# Side-chain replacements in a nanobody directed at a DUF2187 domain-containing protein

Target, a DUF2187 domain-containing protein from Bacillales: MTEETEKVSKGKKADVGDTISILSGSEKGKKGRVIVVRDNSVIVELGINPKKDEPIKTVISHKRYKVVK

Starting nanobody binder (both chains are numbered sequentially): QVQLVESGGGSVQAGGSLRLSCAASGSTSNIIAMGWFRQAPGKEREGVAALSVLSGTTYYADSVKGRFTVSLDNAKNTVYLQMNSLKPEDTALYYCAAYVLERSSRRAAELPTYWGQGTQVTVSA

Backbone model:
């Protein structure tokens, strides 16, 4: 009954190049590719904003994403 | 390393359409996003449209929204820019760009950008 809380399927840290899905916060539901793995977080690339001529990067705690594929 | 080859540029009258193509070759499995940029004489280069390969999410400059469509054929590693309702202001050299994930260590990757040579689009009144 409560298993659909959208909570968190985690405990598994991503590696560089993995695809992840963001589980919470303003970017919930977005997918991205891991470019840096830190002890407590990853840096994820989410796309390119052509207005800014720069990639869209964000830092996501290991507890706020799920590795997908 | 990735090579990009653009095609489809040319001359067209205002109101017309053109379709640009950019075929990627080489180490294409780690392309994470592709996009189109343009530069008119005497102006700074500006981003036109981009697509995330993974999500299919697209971005458009305000000046082209509703007229241009970016799309991807994954089987051919080719990104397209469909340009409709062209205006003289769209006249520019159009460049394809690819952002490629390249591992630099066990815990990090770089995101170098690869560029095509550009293809000219000229829209006459």
């Amino acid at each position: 009954m409560t298993e659909e809380t959208e909570k968190v399927s985690k405990g598994k840290k991503a590696d560089v190049g993995d695809t992840i899905s963001i589980l919470s916060g303003s970017e919930k539901g977005k997918k991205g590719r891991v470019i840096v793995v830190r002890d407590n977080s990853v840096i994820v690339e989410l796309g390119i904003n052509p207005k800014k001529d720069e990639p869209i990067k964000t830092v996501i705690s290991h507890k706020r994403y799920k590795v997908v594929k | 390393q990735v090579q990009l080859v653009e095609s489809g540029g040319g001359s067209v009258q205002a109101g017309g359409s053109l379709r640009l193509s950019c075929a990627a070759s080489g180490s294409t499995s780690n392309i994470i996003a592709m996009g189109w940029f343009r530069q008119a004489p005497g102006k700074e280069r500006e981003g036109v449209a981009a697509l995330s390969v993974l999500s299919g999410t697209t971005y458009y400059a305000d000046s082209v929204k509703g007229r241009f469509t970016v799309s991807l054929d994954n089987a051919k590693n080719t990104v397209y820019l469909q340009m409709n309702s062209l205006k003289p202001e769209d006249t520019a050299l159009y460049y394809c760009a690819a952002y490629v994930l390249e591992r630099s260590s066990r815990r990090a990757a770089e995101l170098p950008t690869y560029w095509g040579q550009g293809t000219q689009v000229t829209v006459s009144a």

All structures and binding outcomes below are computational estimates, and none has been measured.

## p.Ser52Asn and p.Ala109Leu

Relative to the starting design, which serves as the current lead, p.Ser52Asn with p.Ala109Leu lowers predicted affinity. In the binder, CDR2 Ser52 grazes target Leu46, while CDR3 Ala109 rests against target Ile35 and shares a backbone hydrogen bond with it. The mutant cannot be placed reliably, so either enlargement could be responsible. Neither is kept.

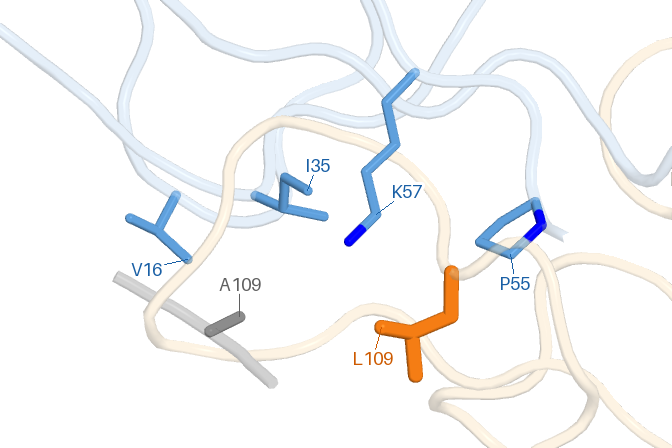
p.Ala109Leu, overlaid on the earlier pose, with the old side chain in gray, the new one in orange and target Val16, Ile35, Pro55 and Lys57 in blue. In every panel, a dashed line is a polar contact in that particular model; the text goes by what most predictions agree on, which may be fewer bonds.

## p.Ile32Tyr, p.Leu54Asp and p.Ala108Arg

Between the current lead and the mutant carrying p.Ile32Tyr, p.Leu54Asp and p.Ala108Arg, the better predicted binder is the lead, which stays. Its CDR1 Ile32 lies against target Arg33 and Glu45, its CDR2 Leu54 covers target Thr19, Lys31 and Gly32, and its CDR3 Ala108 brushes target Val16, Ile35 and Val36. No dependable pose emerges to distinguish the three effects.

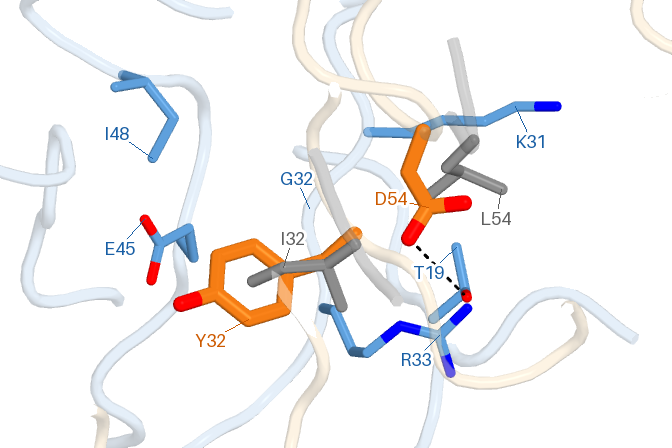
p.Leu54Asp and p.Ile32Tyr with target Thr19, Lys31, Gly32, Arg33, Glu45 and Ile48.

## p.Ala50Met, p.Tyr99Val and p.Arg107Trp

The mutant combining p.Ala50Met, p.Tyr99Val and p.Arg107Trp shows reduced predicted binding and is set aside. Binder Ala50 and Tyr99 both contact target Ile48, and binder Arg107 forms a backbone hydrogen bond with target Val37 and a salt bridge with target Asp39. Reshaping the surface around Ile48 or removing the charge could be costly, but the mutant's position is too uncertain to tell.

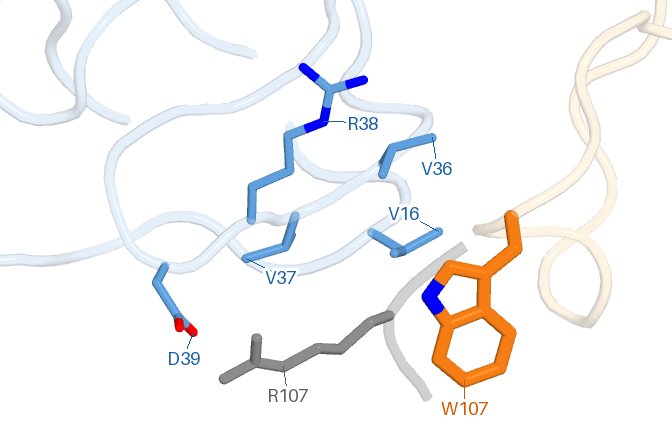
p.Arg107Trp, overlaid on the earlier pose, with target Val16, Val37, Arg38 and Asp39.

## p.Tyr59Trp

With p.Tyr59Trp in place, the binder is predicted to roughly match the current lead. In CDR2, Tyr59 contacts target Ile48, Pro50 and Ile56, whereas the larger indole lies against target Pro50 and Lys51. Binder Phe37 shifts from target Asp53 to Pro50, and target Ile48 exchanges binder Ala50 for Ile32. Gains and losses apparently balance, and the lead is unchanged.

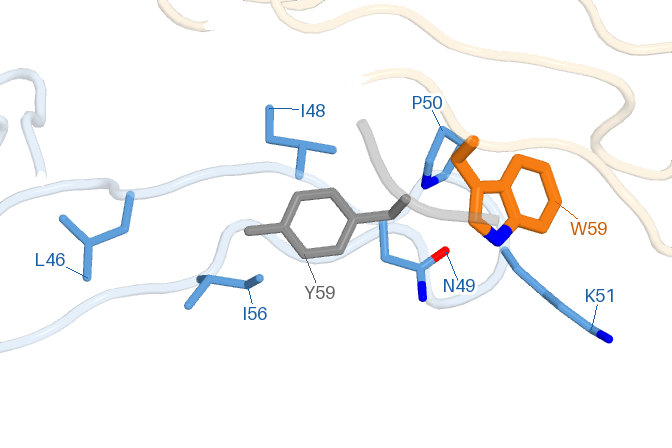
p.Tyr59Trp with target Ile48, Pro50, Lys51 and Ile56.

## p.Thr57Ser

Introducing p.Thr57Ser gives essentially no shift in predicted binding. Neither side chain at this CDR2 position contacts the target consistently, so the methyl group seems dispensable. Elsewhere, binder Arg103 gains a salt bridge with target Asp15, and binder Tyr59 loses target Ile56. The lead retains threonine.

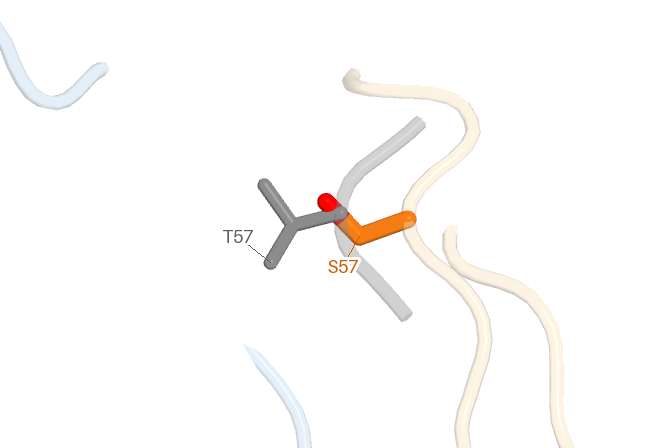
p.Thr57Ser, with no target residue near enough to draw.

## p.Ala108Ser and p.Ala109Leu

Given p.Ala108Ser and p.Ala109Leu, the mutant is expected to fall short of the current lead. Both binder alanines lie beside target Ile35, and the altered loop yields no trustworthy complex. Leucine at binder position 109 has now appeared in two weaker mutants, which suggests crowding, although it has not been tested alone. Both alanines stay.

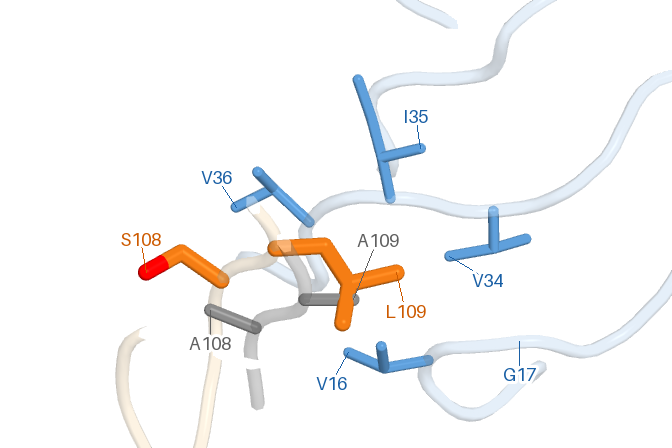
p.Ala109Leu and p.Ala108Ser with target Val16, Val34, Ile35 and Val36.

## p.Tyr59Arg

With the current lead as the baseline, p.Tyr59Arg lowers predicted affinity and is discarded. The binder loses the ring that lies against target Ile48, Pro50 and Ile56, and its pose becomes uncertain. Since tryptophan is tolerated here, this largely nonpolar patch probably prefers an aromatic face to a flexible, charged chain.

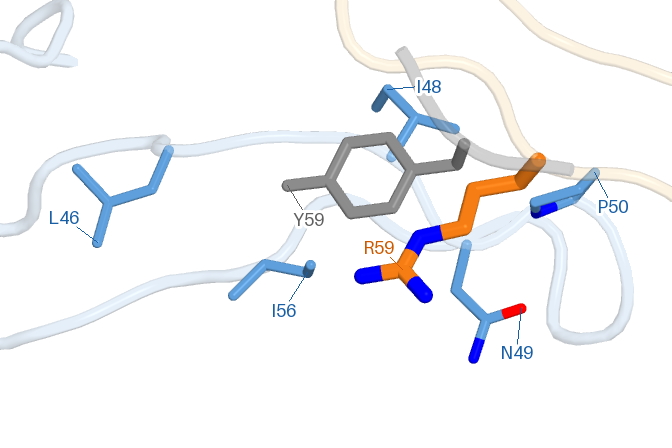
p.Tyr59Arg with target Ile48, Asn49, Pro50 and Ile56.

## p.Leu54Asp and p.Tyr59Trp

Of the current lead and the mutant with p.Leu54Asp and p.Tyr59Trp, the better predicted binder is the mutant, which becomes the lead. Binder Asp54 keeps leucine's contacts with target Thr19 and Gly32, gives up Lys31 and adds a salt bridge with target Arg33. Binder Trp59 again meets target Pro50 and Lys51. New hydrogen bonds join binder Ser52 to target Glu45 and the binder Ser29 backbone to target Arg33.

Because p.Tyr59Trp alone is neutral, the aspartate probably drives the gain by complementing the target's positive charge, though it may need the tryptophan alongside it.

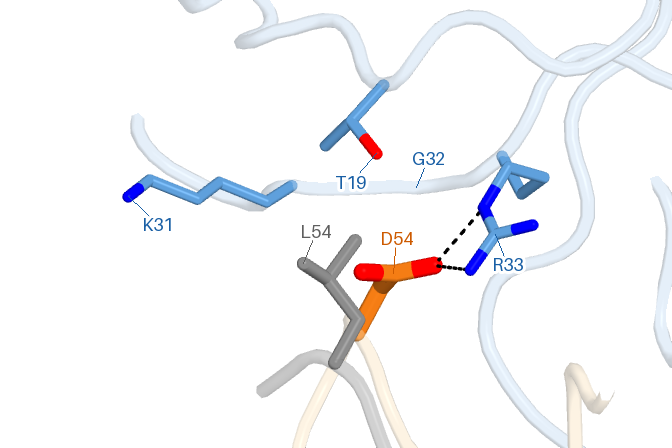
p.Leu54Asp with target Thr19, Lys31, Gly32 and Arg33.

## p.Ile32Tyr, p.Thr57Ser and p.Arg107Lys

The mutant bearing p.Ile32Tyr, p.Thr57Ser and p.Arg107Lys shows improved predicted binding, and all three are carried forward. Binder Tyr32 preserves the contacts with target Arg33 and Glu45 and also reaches Ile48. Binder Ser57 loses the hydrogen bond that threonine makes to the target Leu46 backbone in the preceding lead, and binder Lys107 relinquishes arginine's links to target Val37 and Asp39. Broader coverage by the tyrosine ring is a plausible explanation, but no mutant isolates it.

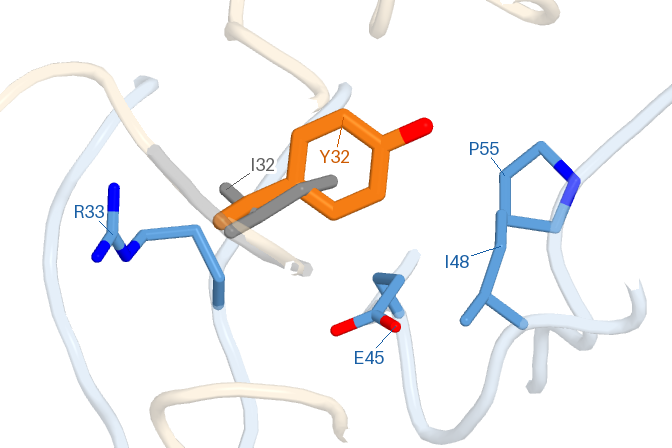
p.Ile32Tyr with target Arg33, Glu45, Ile48 and Pro55.

## p.Ala108Arg

With p.Ala108Arg in place, the binder is predicted to underperform the current lead by a wide margin. Binder Ala108, which is retained, sits against target Ile35, whereas the mutant finds no reliable placement. A long, charged side chain probably fits poorly against this hydrophobic strand residue. That may also explain the earlier decline when it accompanied p.Ile32Tyr and p.Leu54Asp, both now in the lead.

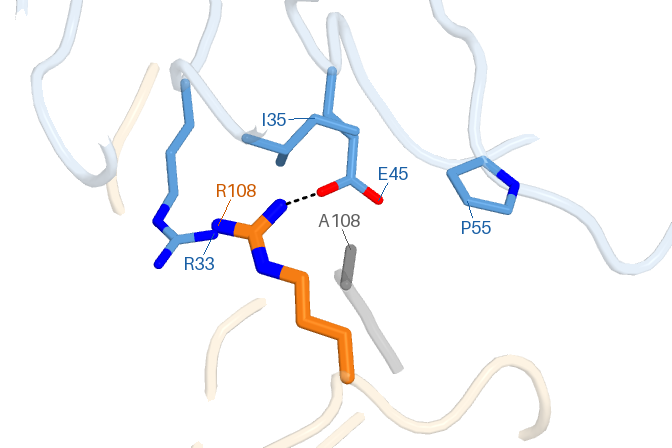
p.Ala108Arg with target Arg33, Ile35, Glu45 and Pro55.

## p.Asp54Leu, p.Ser57Thr and p.Trp59Tyr

Introducing p.Asp54Leu, p.Ser57Thr and p.Trp59Tyr brings a steep decline in predicted binding. These reversions remove the binder aspartate that bonds to target Thr19 and Arg33, and the tryptophan that hydrogen-bonds to target Asn49 and covers Pro50 and Lys51. The resulting pose is unresolved. The decline is consistent with an important role for Asp54, although the effects cannot be separated, and the lead stands.

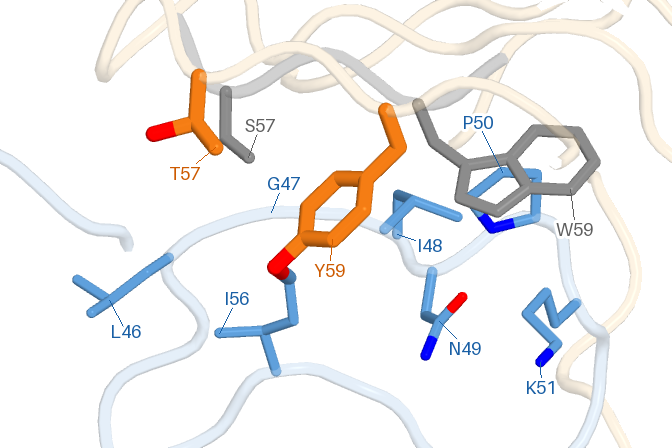
p.Trp59Tyr and p.Ser57Thr with target Leu46, Gly47, Asn49, Pro50 and Lys51.

## p.Ser52Phe, p.Tyr99Ala and p.Glu110Lys

Given p.Ser52Phe, p.Tyr99Ala and p.Glu110Lys, the mutant is expected to fall far short of the current lead. The binder loses the Ser52 hydroxyl that bonds to target Glu45 and the Tyr99 ring that contacts target Ile48. Lysine could in principle relieve repulsion between binder Glu110 and target Glu54, but no credible complex is obtained in which to check this. None is adopted.

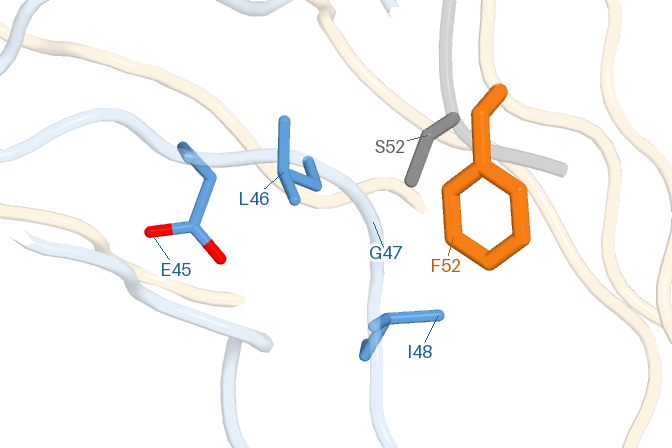
p.Ser52Phe with target Glu45, Leu46, Gly47 and Ile48.

## p.Ser52Ile

Against the current lead, p.Ser52Ile sharply lowers predicted affinity and leaves the binding mode undefined. Isoleucine cannot reproduce the hydrogen bond from binder Ser52 to target Glu45, and it brings branched, nonpolar bulk toward a carboxylate. Together with the asparagine and phenylalanine mutants, this suggests a site that needs a side chain both small and polar. Serine stays.

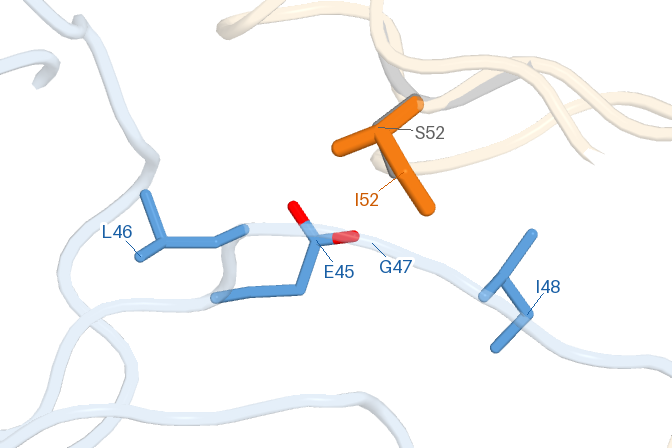
p.Ser52Ile, overlaid on the earlier pose, with target Glu45, Leu46, Gly47 and Ile48.

## p.Ile31Trp and p.Asp54Tyr

Between the current lead and the mutant with p.Ile31Trp and p.Asp54Tyr, the lead is by far the better predicted binder and is retained. Target Arg33 hydrogen-bonds to the backbone of binder Ile31 and pairs with the carboxylate of binder Asp54. Two large aromatics may crowd this region as well as removing the salt bridge, though the mutant gives no dependable structure to show it.

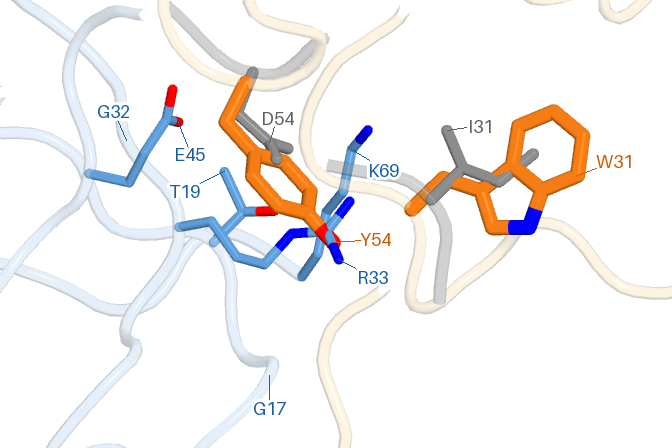
p.Asp54Tyr and p.Ile31Trp, overlaid on the earlier pose, with target Thr19, Gly32, Arg33 and Glu45.

## p.Glu102Arg

The p.Glu102Arg mutant shows improved predicted binding and becomes the current lead. Neither residue at this CDR3 position makes a lasting target contact, so the effect appears indirect. Binder Leu101 gains contact with target Gly17, binder Lys107 forms a backbone hydrogen bond with target Val37, and binder Glu110 withdraws from the acidic target residues Asp53 and Glu54. The charge reversal may let the loop settle more favorably.

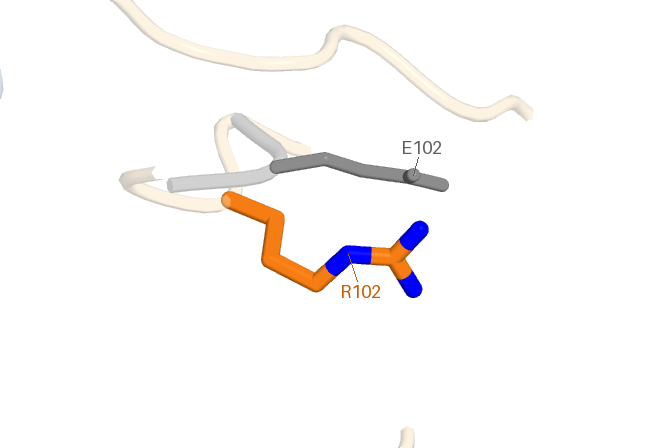
p.Glu102Arg, with no target residue within drawing range.

## p.Ala33Gly and p.Pro112Ala

With p.Ala33Gly and p.Pro112Ala in place, the binder is predicted to outperform the current lead, and both are kept. In CDR1, Ala33 rests against target Ile48, which glycine only skims. Binder position 112, in CDR3, has no persistent target contact in either form. Binder Ser57 gains a hydrogen bond to the target Leu46 backbone. Added backbone freedom might ease the fit, but the contacts do not clearly explain the gain or assign it to either replacement.

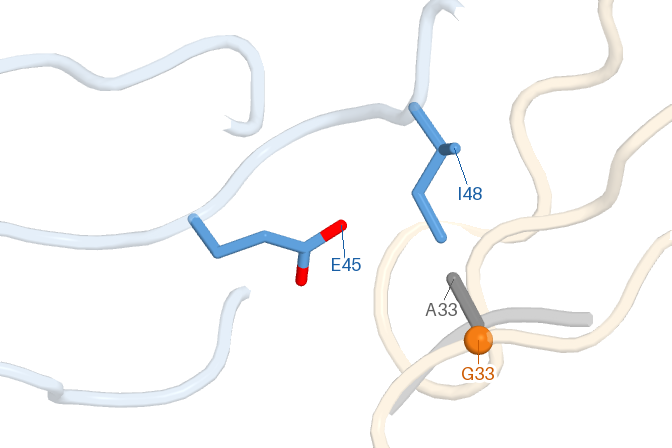
p.Ala33Gly with target Glu45 and Ile48.

## p.Asp54His and p.Ala109Phe

Introducing p.Asp54His and p.Ala109Phe produces a large decline in predicted binding, so the lead is unchanged. Binder His54 still touches target Gly32 and Arg33, but lacks the salt bridge and the hydrogen bond to target Thr19. Binder Phe109 contacts target Val16 and loses the backbone bond to Ile35. Target Arg33 also parts from binder Ile31 and Tyr32, and target Asn49 loses its bond to binder Trp59. Either replacement could underlie this general loosening.

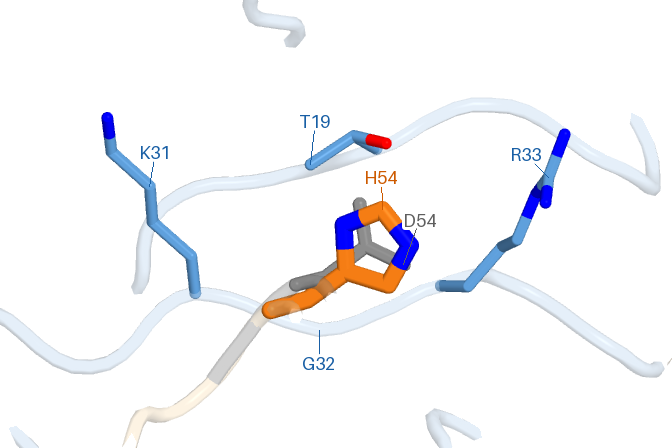
p.Asp54His with target Thr19, Lys31, Gly32 and Arg33.

## p.Ser29Arg, p.Ser52Gln and p.Ser105Leu

Given p.Ser29Arg, p.Ser52Gln and p.Ser105Leu, the mutant is expected to trail the current lead substantially and is dropped. Binder Arg29 preserves the backbone bond to target Arg33, while binder Leu105 loses serine's marginal contact with target Val16. Binder Gln52 still bonds to target Glu45 and adds bonds to the backbones of target Lys31 and Glu45. However, binder Ser55 loses its hydrogen bonds to the target Lys31 and Leu46 backbones. The longer glutamine may displace CDR2, though its effect is not isolated.

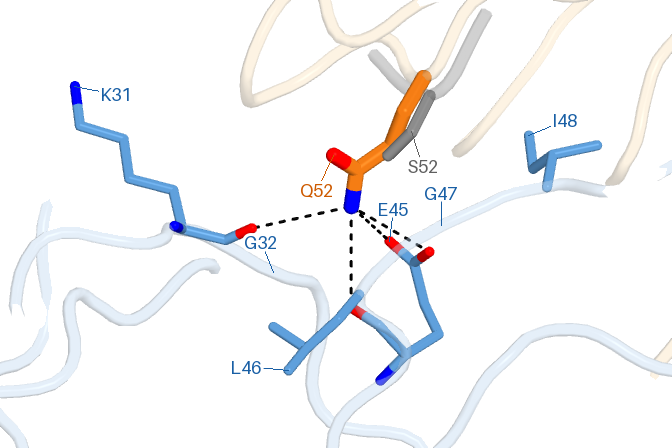
p.Ser52Gln with target Lys31, Gly32, Glu45 and Leu46.

## p.Gly33Arg

With the current lead as the baseline, p.Gly33Arg greatly lowers predicted affinity and is not retained. Binder Gly33 lies just within reach of target Ile48, and the mutant has no well-defined pose. Both alanine and glycine are accommodated here, so arginine probably demands more room than this hydrophobic neighbor allows.

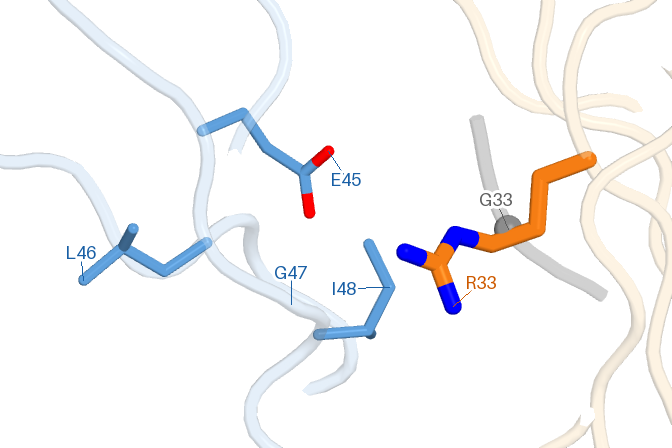
p.Gly33Arg with target Glu45, Leu46, Gly47 and Ile48.

## Final design and target preferences

The best design overall carries p.Ile32Tyr, p.Ala33Gly, p.Leu54Asp, p.Thr57Ser, p.Tyr59Trp, p.Glu102Arg, p.Arg107Lys and p.Pro112Ala. It is predicted to bind far better than the starting nanobody, with a confidently modelled interface.

Final sequence: QVQLVESGGGSVQAGGSLRLSCAASGSTSNIYGMGWFRQAPGKEREGVAALSVDSGSTWYADSVKGRFTVSLDNAKNTVYLQMNSLKPEDTALYYCAAYVLRRSSRKAAELATYWGQGTQVTVSA

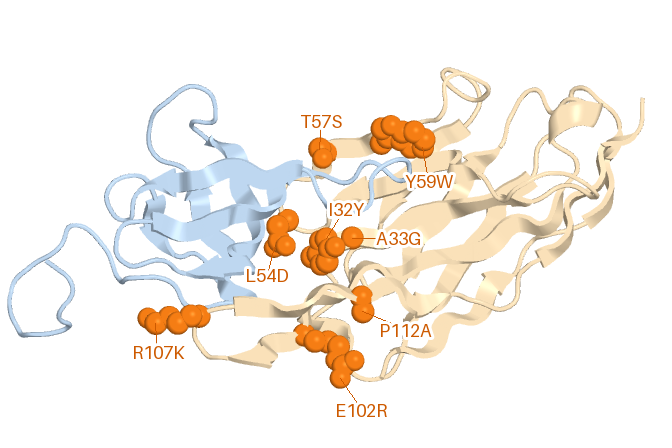
The final complex, with the target in pale blue, the binder in pale orange and side chains that differ from the start as orange spheres.

The predictions favor a binder that surrounds target Arg33 and Glu45 with well-fitted polar groups. Binder Asp54 supplies a negative charge for Arg33 and a hydrogen bond to target Thr19, while the small Ser52 bonds to Glu45. Main-chain hydrogen bonds extend this region, from binder positions 29 and 31 to target Arg33 and from Ser55 and Ser57 to the target backbone around Lys31 and Leu46.

Along the target loop from Ile48 to Lys51, the predictions favor aromatic cover from binder Tyr32, Trp59 and Tyr99, with glycine or alanine at binder position 33. In CDR3, they favor alanines at 108 and 109 beside target Ile35, backbone bonds to target Ile35 and Val37, and arginine over glutamate at 102, despite its lack of steady contact.

The clearest changes to avoid, each predicted to weaken binding on its own, are arginine at binder positions 33, 59 or 108 and isoleucine at 52. Evidence from combined replacements also argues against other enlargements at 52, bulk at 109 and loss of the carboxylate at 54.